The surface that the nanobody covers on its target, an exoribonuclease phosphorolytic domain-containing protein, consists of a short exposed strand and the face of a neighbouring helix. The strand offers backbone groups for hydrogen bonding, and both elements present aliphatic side chains among charged, mostly acidic ones. All structures here are computed, and every effect on binding is a prediction drawn from them rather than a measurement.

The target sequence is MYNFPDYNITAAISLGIKHGDLLLDLNYAEDSTVDVDFNIVMNENMEFIEIQGTAEGDTFKKSQLVELLDLAEKGILDVINIQKKVLNL

The starting nanobody sequence is QVQLVESGGGLVQPGGSLRLSCAASGSFRYVGPMGWYRQAPGEQRESVASMISDTYTEYADSVKGRFTISRDNAKNTVALQMNSLKPEDTAVYYCHARLLPGNVLRSYWGQGTQVTVSS

Predicted starting complex, target first:
């Protein structure tokens, strides 16, 4: 039995919801004040590996989740494309 | 500076068709939802059609089956094909988009284009 090495390129992105506004790239200090904190991991085929979200004070609607996942896909695709350029792939 | 520019409005007879178009330009990383609102004199602005994502589209009940929204992600444009137009469709139509110029997704509006349906 052997392990299959993972050759798929992956990226993670942080998103948040603050007073109904969607925020990208929560590595800023301001992200400690978001109502909902999301971390999303996808591979280069735009398949989800991990969706992790924590609501702290407010709920959110399905339409907000759809918008958030769409934004995450765009952000992750850009990160993956940068990674490919750095690695000459 | 972000700008939305509408085109395609005009005067048309009942039963006719118009196609509205809107392009987003300026400095932004991503385009979120794009859609159309309308406002008739003395009325509140109402949502007509919105693409939340490429696979999640909403229409007002009054336009279902007559209007079709579409977008071109490469050009950051959204279009509204309006068929079987009625006098009650007369309004100023506004393009709406949520765009990410920094790290917060914000709403932006066009200046509006007049659609008039009269015999």
């Amino acid at each position: 039995m052997y392990n299959f090495p993972d050759y798929n390129i992956t990226a993670a992105i942080s998103l948040g919801i603050k007073h109904g506004d969607l925020l990208l790239d929560l590595n800023y200090a301001e992200d400690s004040t978001v109502d909902v904190d999301f971390n999303i991991v996808m591979n280069e085929n735009m398949e989800f590996i991990e969706i992790q979200g924590t609501a702290e004070g407010d709920t959110f609607k399905k339409s907000q989740l759809v918008e958030l996942l769409d934004l995450a896909e765009k952000g992750i695709l850009d990160v993956i494309n940068i990674q490919k350029k750095v690695l000459n792939l | 500076q972000v700008q939305l520019v509408e085109s395609g409005g005009g005067l048309v007879q009942p039963g006719g068709s118009l196609r509205l178009s809107c392009a987003a330009s300026g400095s932004f990383r991503y385009v979120g939802p794009m859609g159309w609102y309308r406002q008739a004199p003395g009325e509140q602005r109402e949502s007509v059609a919105s693409m939340i994502s490429d696979t999640y589209t909403e229409y007002a009940d009054s336009v279902k089956g007559r209007f079709t929204i579409s977008r071109d992600n490469a050009k950051n444009t959204v279009a509204l094909q309006m068929n079987s137009l009625k006098p009650e469709d007369t309004a100023v139509y506004y393009c709406h988009a949520r765009l990410l110029p920094g790290n917060v997704l914000r709403s932006y509006w066009g200046q509006g284009t007049q659609v008039t349906v009269s015999s």

Residues are numbered sequentially along each chain, not by an antibody scheme. At the outset, the binder's CDR3 lies along the target strand at D21 to L24, while CDR1 and CDR2 cover the target helix from S63 to D78. Each step makes a change in the template, meaning the best binder design so far.

The first step, V31L, enlarges a CDR1 residue whose backbone forms a hydrogen bond with target K74. Predicted affinity falls, and valine is kept. The variant cannot be placed reliably on the target, so its contacts offer no explanation, although the loop may need the more compact valine to hold its shape.

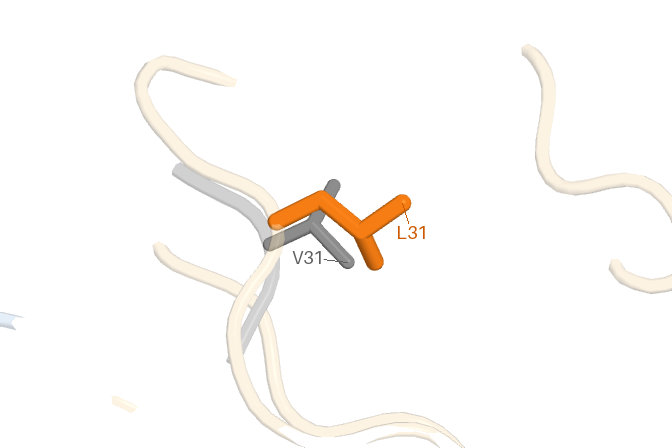
V31L is shown with the old side chain gray and the new one orange; target residues, blue in the close-ups, are too distant to appear here. In every panel, a dashed line is a polar contact in that particular model; the description keeps to bonds found in a majority of the models.

In CDR3, L105I alters a residue that pairs its backbone with that of target L22 and rests against L22 and E67. The modelled interaction is essentially unchanged, and the template keeps leucine. Isoleucine preserves the pairing and the L22 contact but touches target L71 in place of E67, which suggests an even trade between aliphatic side chains of equal size.

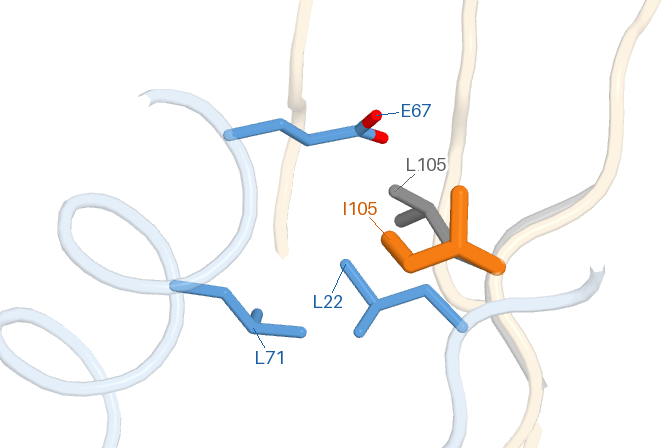
L105I is shown with target L22, E67 and L71.

N103Y replaces a CDR3 asparagine that hydrogen bonds to the backbone of target L24 through both its main chain and its side chain, and also bonds to target E30. The modelled interaction gets weaker, so the change is dropped. Tyrosine retains the main-chain bond and lies against target D25 and Y28, but this packing probably fails to repay the lost bonds of the small amide.

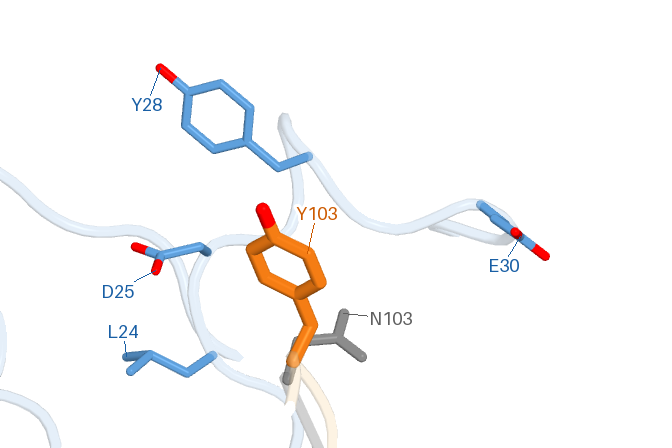
N103Y is shown with target L24, D25, Y28 and E30.

With L105F, an aromatic ring replaces the CDR3 leucine that contacts target L22 and E67. Predicted affinity falls, and leucine stays. Phenylalanine keeps those contacts and the backbone pairing, and adds target L71, so no missing contact accounts for the result. The ring may simply fit less comfortably between strand and helix than either aliphatic side chain.

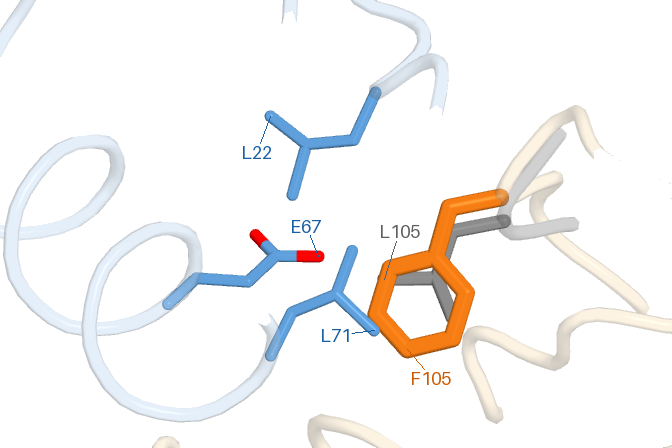
L105F is shown beside target L22, E67 and L71.

Y30P exchanges a CDR1 tyrosine that lies across target L24, L71, K74, G75 and D78, with a hydrogen bond to D78. Predicted affinity falls sharply, and the template is retained. The model finds no dependable binding arrangement for this variant. Proline removes both the broad ring and its hydroxyl while constraining the backbone, and any of these effects could contribute.

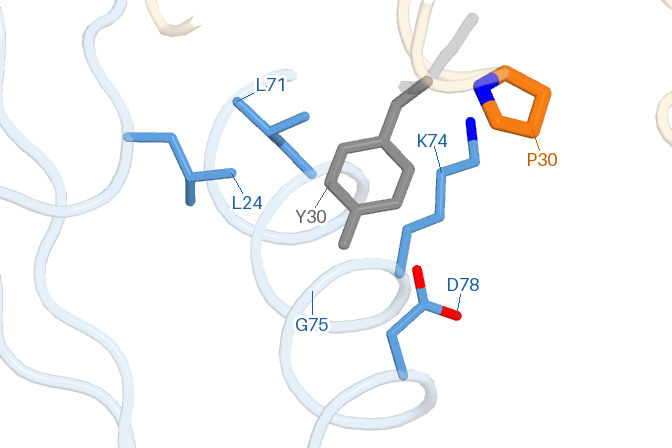
Y30P is laid onto the earlier design's pose, with target L24, L71, K74, G75 and D78.

The next step, L100W, enlarges a CDR3 leucine that sits against target L24. The result is a weaker modelled interaction, and the change is not kept. Tryptophan still touches L24, but binder N103 loses its hydrogen bonds to that residue's backbone, and binder R29 moves its salt bridge from target D25 to D78. The bulky indole appears to disturb the pairing of CDR3 with the strand.

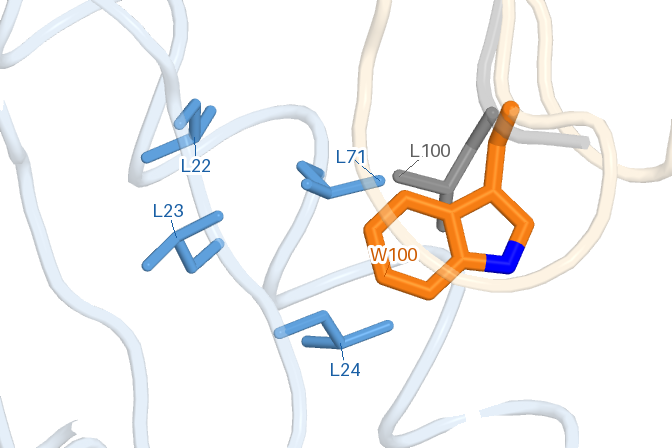
L100W is shown with target L22, L23, L24 and L71.

In CDR2, S53K puts a positive charge where serine touches target D70. Predicted affinity stays about level, leaving serine in the template. Lysine contacts D70 without forming a salt bridge. Binder Y30 gains packing on target D70 and hydrogen bonds to D70 and the L71 backbone, but leaves L24 and G75, while binder R29 loses its bridge to target D25. These gains and losses plausibly cancel.

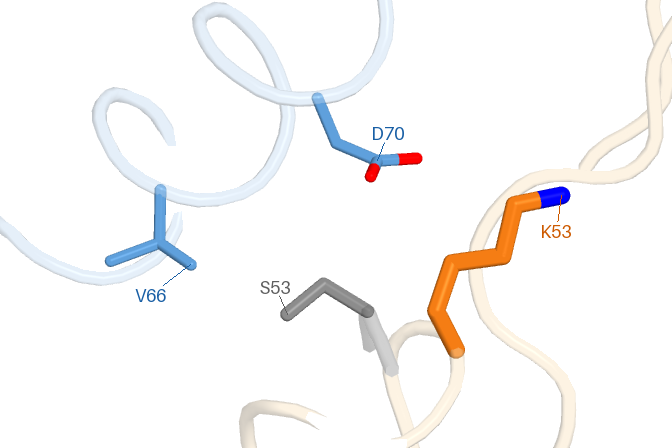
S53K is shown with target V66 and D70.

I52Y changes the adjacent CDR2 residue, which rests on V66 and E67 of the target helix. The modelled interaction weakens, so isoleucine remains. Tyrosine gives up both contacts and only grazes target D70, suggesting that its rigid ring cannot settle into the space isoleucine occupies.

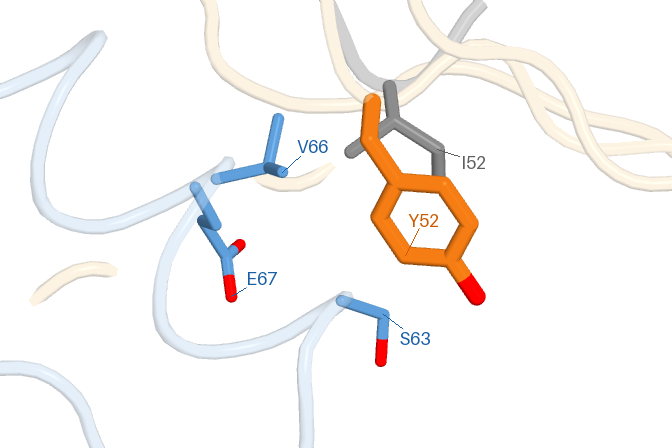
I52Y is shown with target S63, V66 and E67.

P33A removes the ring of a CDR1 proline that lies against target E67. Predicted affinity rises, and this variant becomes the template. Alanine makes only marginal contact with E67, so direct contacts do not explain the gain. A smaller, less constrained residue may relieve crowding, and it also frees a backbone NH group that proline lacks.

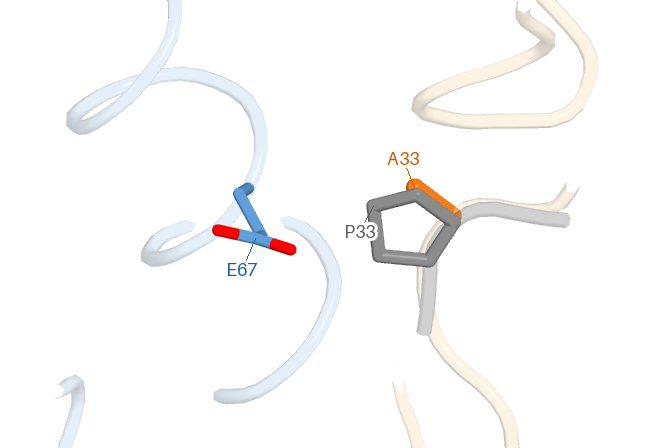
P33A is shown beside target E67.

On the template carrying A33, I52Q substitutes a polar side chain for the CDR2 isoleucine on target V66 and E67. There is little difference in predicted affinity, and the change is not adopted. Glutamine merely brushes target V66 and D70, and binder Y30 loses target G75 and D78. However, binder L105 reaches target L71 and binder R106 forms a salt bridge with target D21. Flexible glutamine may permit compensation that tyrosine does not.

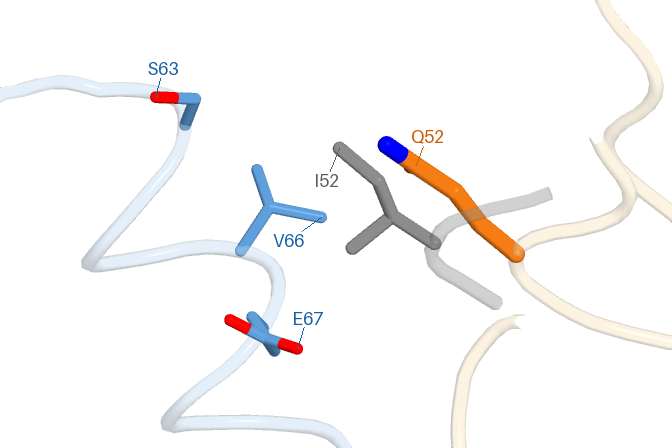
I52Q is shown with target S63, V66 and E67.

R98D reverses the charge of a CDR3 arginine that lies against target E67 and forms a salt bridge with it. The modelled interaction holds roughly steady, and arginine is kept. Aspartate still touches E67 despite their like charges. The backbone of binder A33 now bonds to E67 and binder Y56 reaches target K62, whereas binder Y30 leaves target G75 and D78, and binder R29 approaches the similarly positive target K74. The salt bridge seems dispensable, perhaps because other contacts adjust.

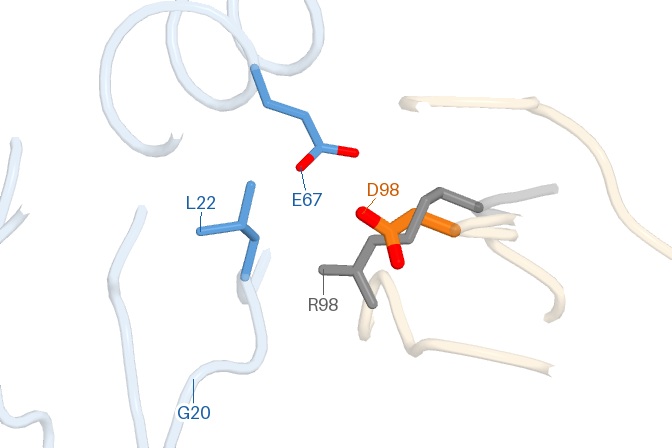
R98D is shown with target G20, L22 and E67.

S53I places a branched hydrophobic residue at the CDR2 serine that touches target D70. The modelled interaction gets stronger, and I53 joins A33 in the template. Isoleucine keeps the D70 contact, binder Y30 trades target G75 and D78 for packing and a hydrogen bond at D70, and the binder A33 backbone bonds to target E67. Since lysine draws Y30 toward D70 without a predicted gain, the benefit may owe more to how isoleucine covers the helix.

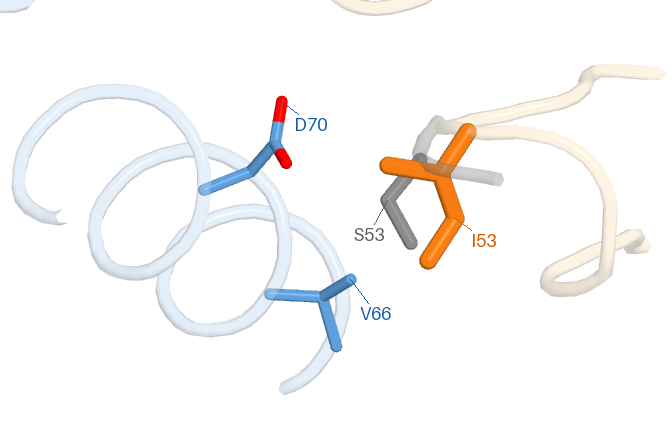
S53I is shown with target V66 and D70.

R29K conserves the charge of a CDR1 arginine that, in this template, only skims target L24. Predicted affinity hardly moves, and the template stands. Lysine finds no persistent partner on the target, consistent with a peripheral position that contributes little at this stage.

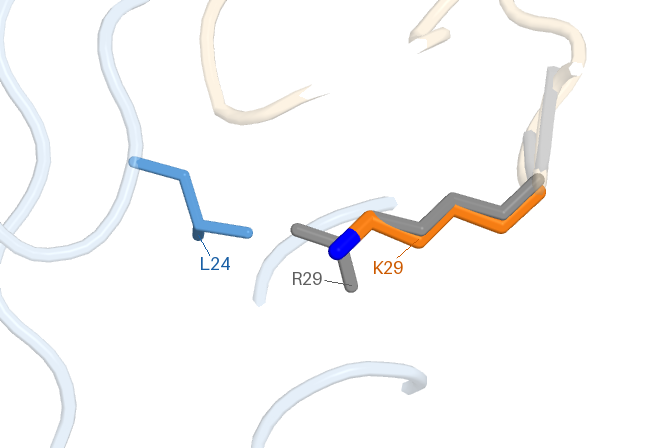
R29K is shown beside target L24.

P101V replaces a CDR3 proline that has no lasting contact with the target. Predicted affinity rises, and valine is carried forward. It makes no lasting contact either, but binder N103 gains packing and a side-chain hydrogen bond at target L24, and binder I53 reaches target V66. Binder Y30 loses its packing on target D70, and binder A33 its bond to target E67. The effect is probably indirect, with the loop settling better along the strand once the proline is gone.

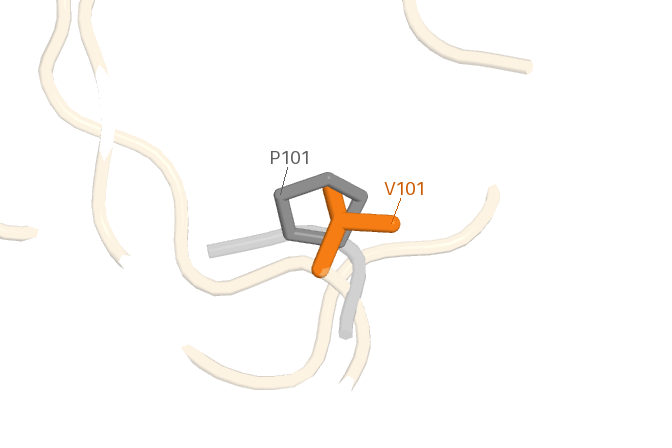
P101V is shown with no target residue near enough to be drawn.

Y30F removes the hydroxyl from the CDR1 tyrosine, which now hydrogen bonds to target D70 and lies on L71 and K74. The modelled interaction becomes weaker, so tyrosine is retained. Phenylalanine preserves the ring contacts but cannot bond to D70, while binder N103 exchanges packing on target L24 for a bond to target E30. Loss of the hydroxyl's bond to the carboxylate is the simplest explanation.

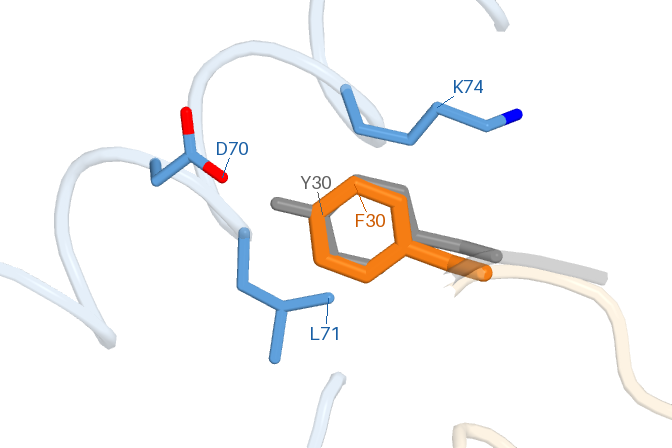
Y30F is shown with target D70, L71 and K74.

L105F is then made in the current template, where the CDR3 leucine pairs with the backbone of target L22 and contacts L22, E67 and L71. Predicted affinity falls steeply, and the change is discarded. Phenylalanine keeps all these contacts, but binder Y30 loses target L71, binder I53 loses target V66, and binder N103 loses its side-chain bond to the target L24 backbone. The ring may act as a wedge that displaces all three loops.

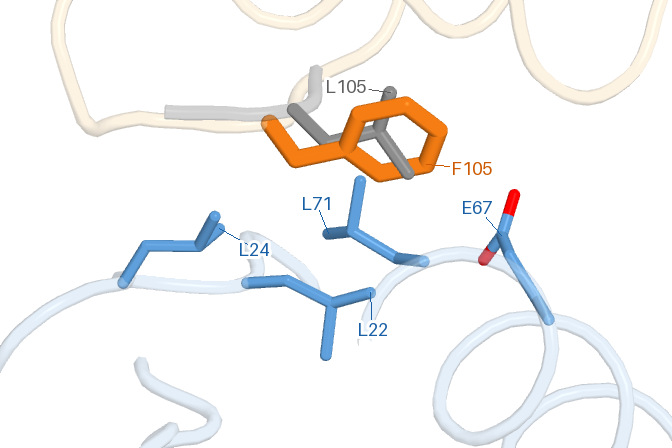
L105F is shown with target L22, L24, E67 and L71.

The best design overall carries P33A/S53I/P101V. Its predicted affinity is far higher than that of the starting nanobody, and its interface is modelled with confidence.

Its sequence is QVQLVESGGGLVQPGGSLRLSCAASGSFRYVGAMGWYRQAPGEQRESVASMIIDTYTEYADSVKGRFTISRDNAKNTVALQMNSLKPEDTAVYYCHARLLVGNVLRSYWGQGTQVTVSS

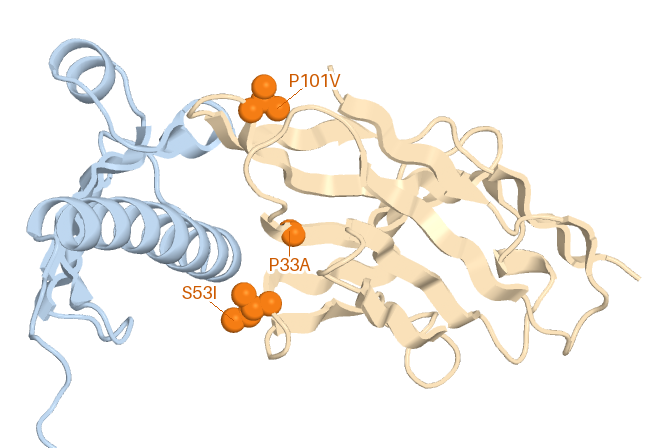
The whole final complex is shown with the target pale blue, the binder pale orange and the side chains of P33A/S53I/P101V as orange spheres.

Against this target, the predictions favor a binder that pairs with the exposed strand and covers the helix with moderately sized hydrophobic side chains. Along the strand, binder N103 and L105 bond to the backbones of target L24 and L22, with binder V104 resting on target D21 and L23. Binder position 103 suits a small amide, and positions 100 and 105 suit leucine-sized aliphatic residues. On the helix, binder position 30 calls for tyrosine, with its ring on target L71 and K74 and its hydroxyl at D70. Binder I52, I53 and Y56 surround target V66, with isoleucine preferred at 53 and glutamine tolerated at 52.

The predictions also favor alanine at binder position 33 and valine at 101 over proline, probably for reasons of loop conformation. Charge matching appears less influential where it is tested, at binder positions 53 and 98. The changes to avoid are the aromatic replacements at binder positions 52, 100, 103 and 105, leucine at 31, and loss of the tyrosine at 30.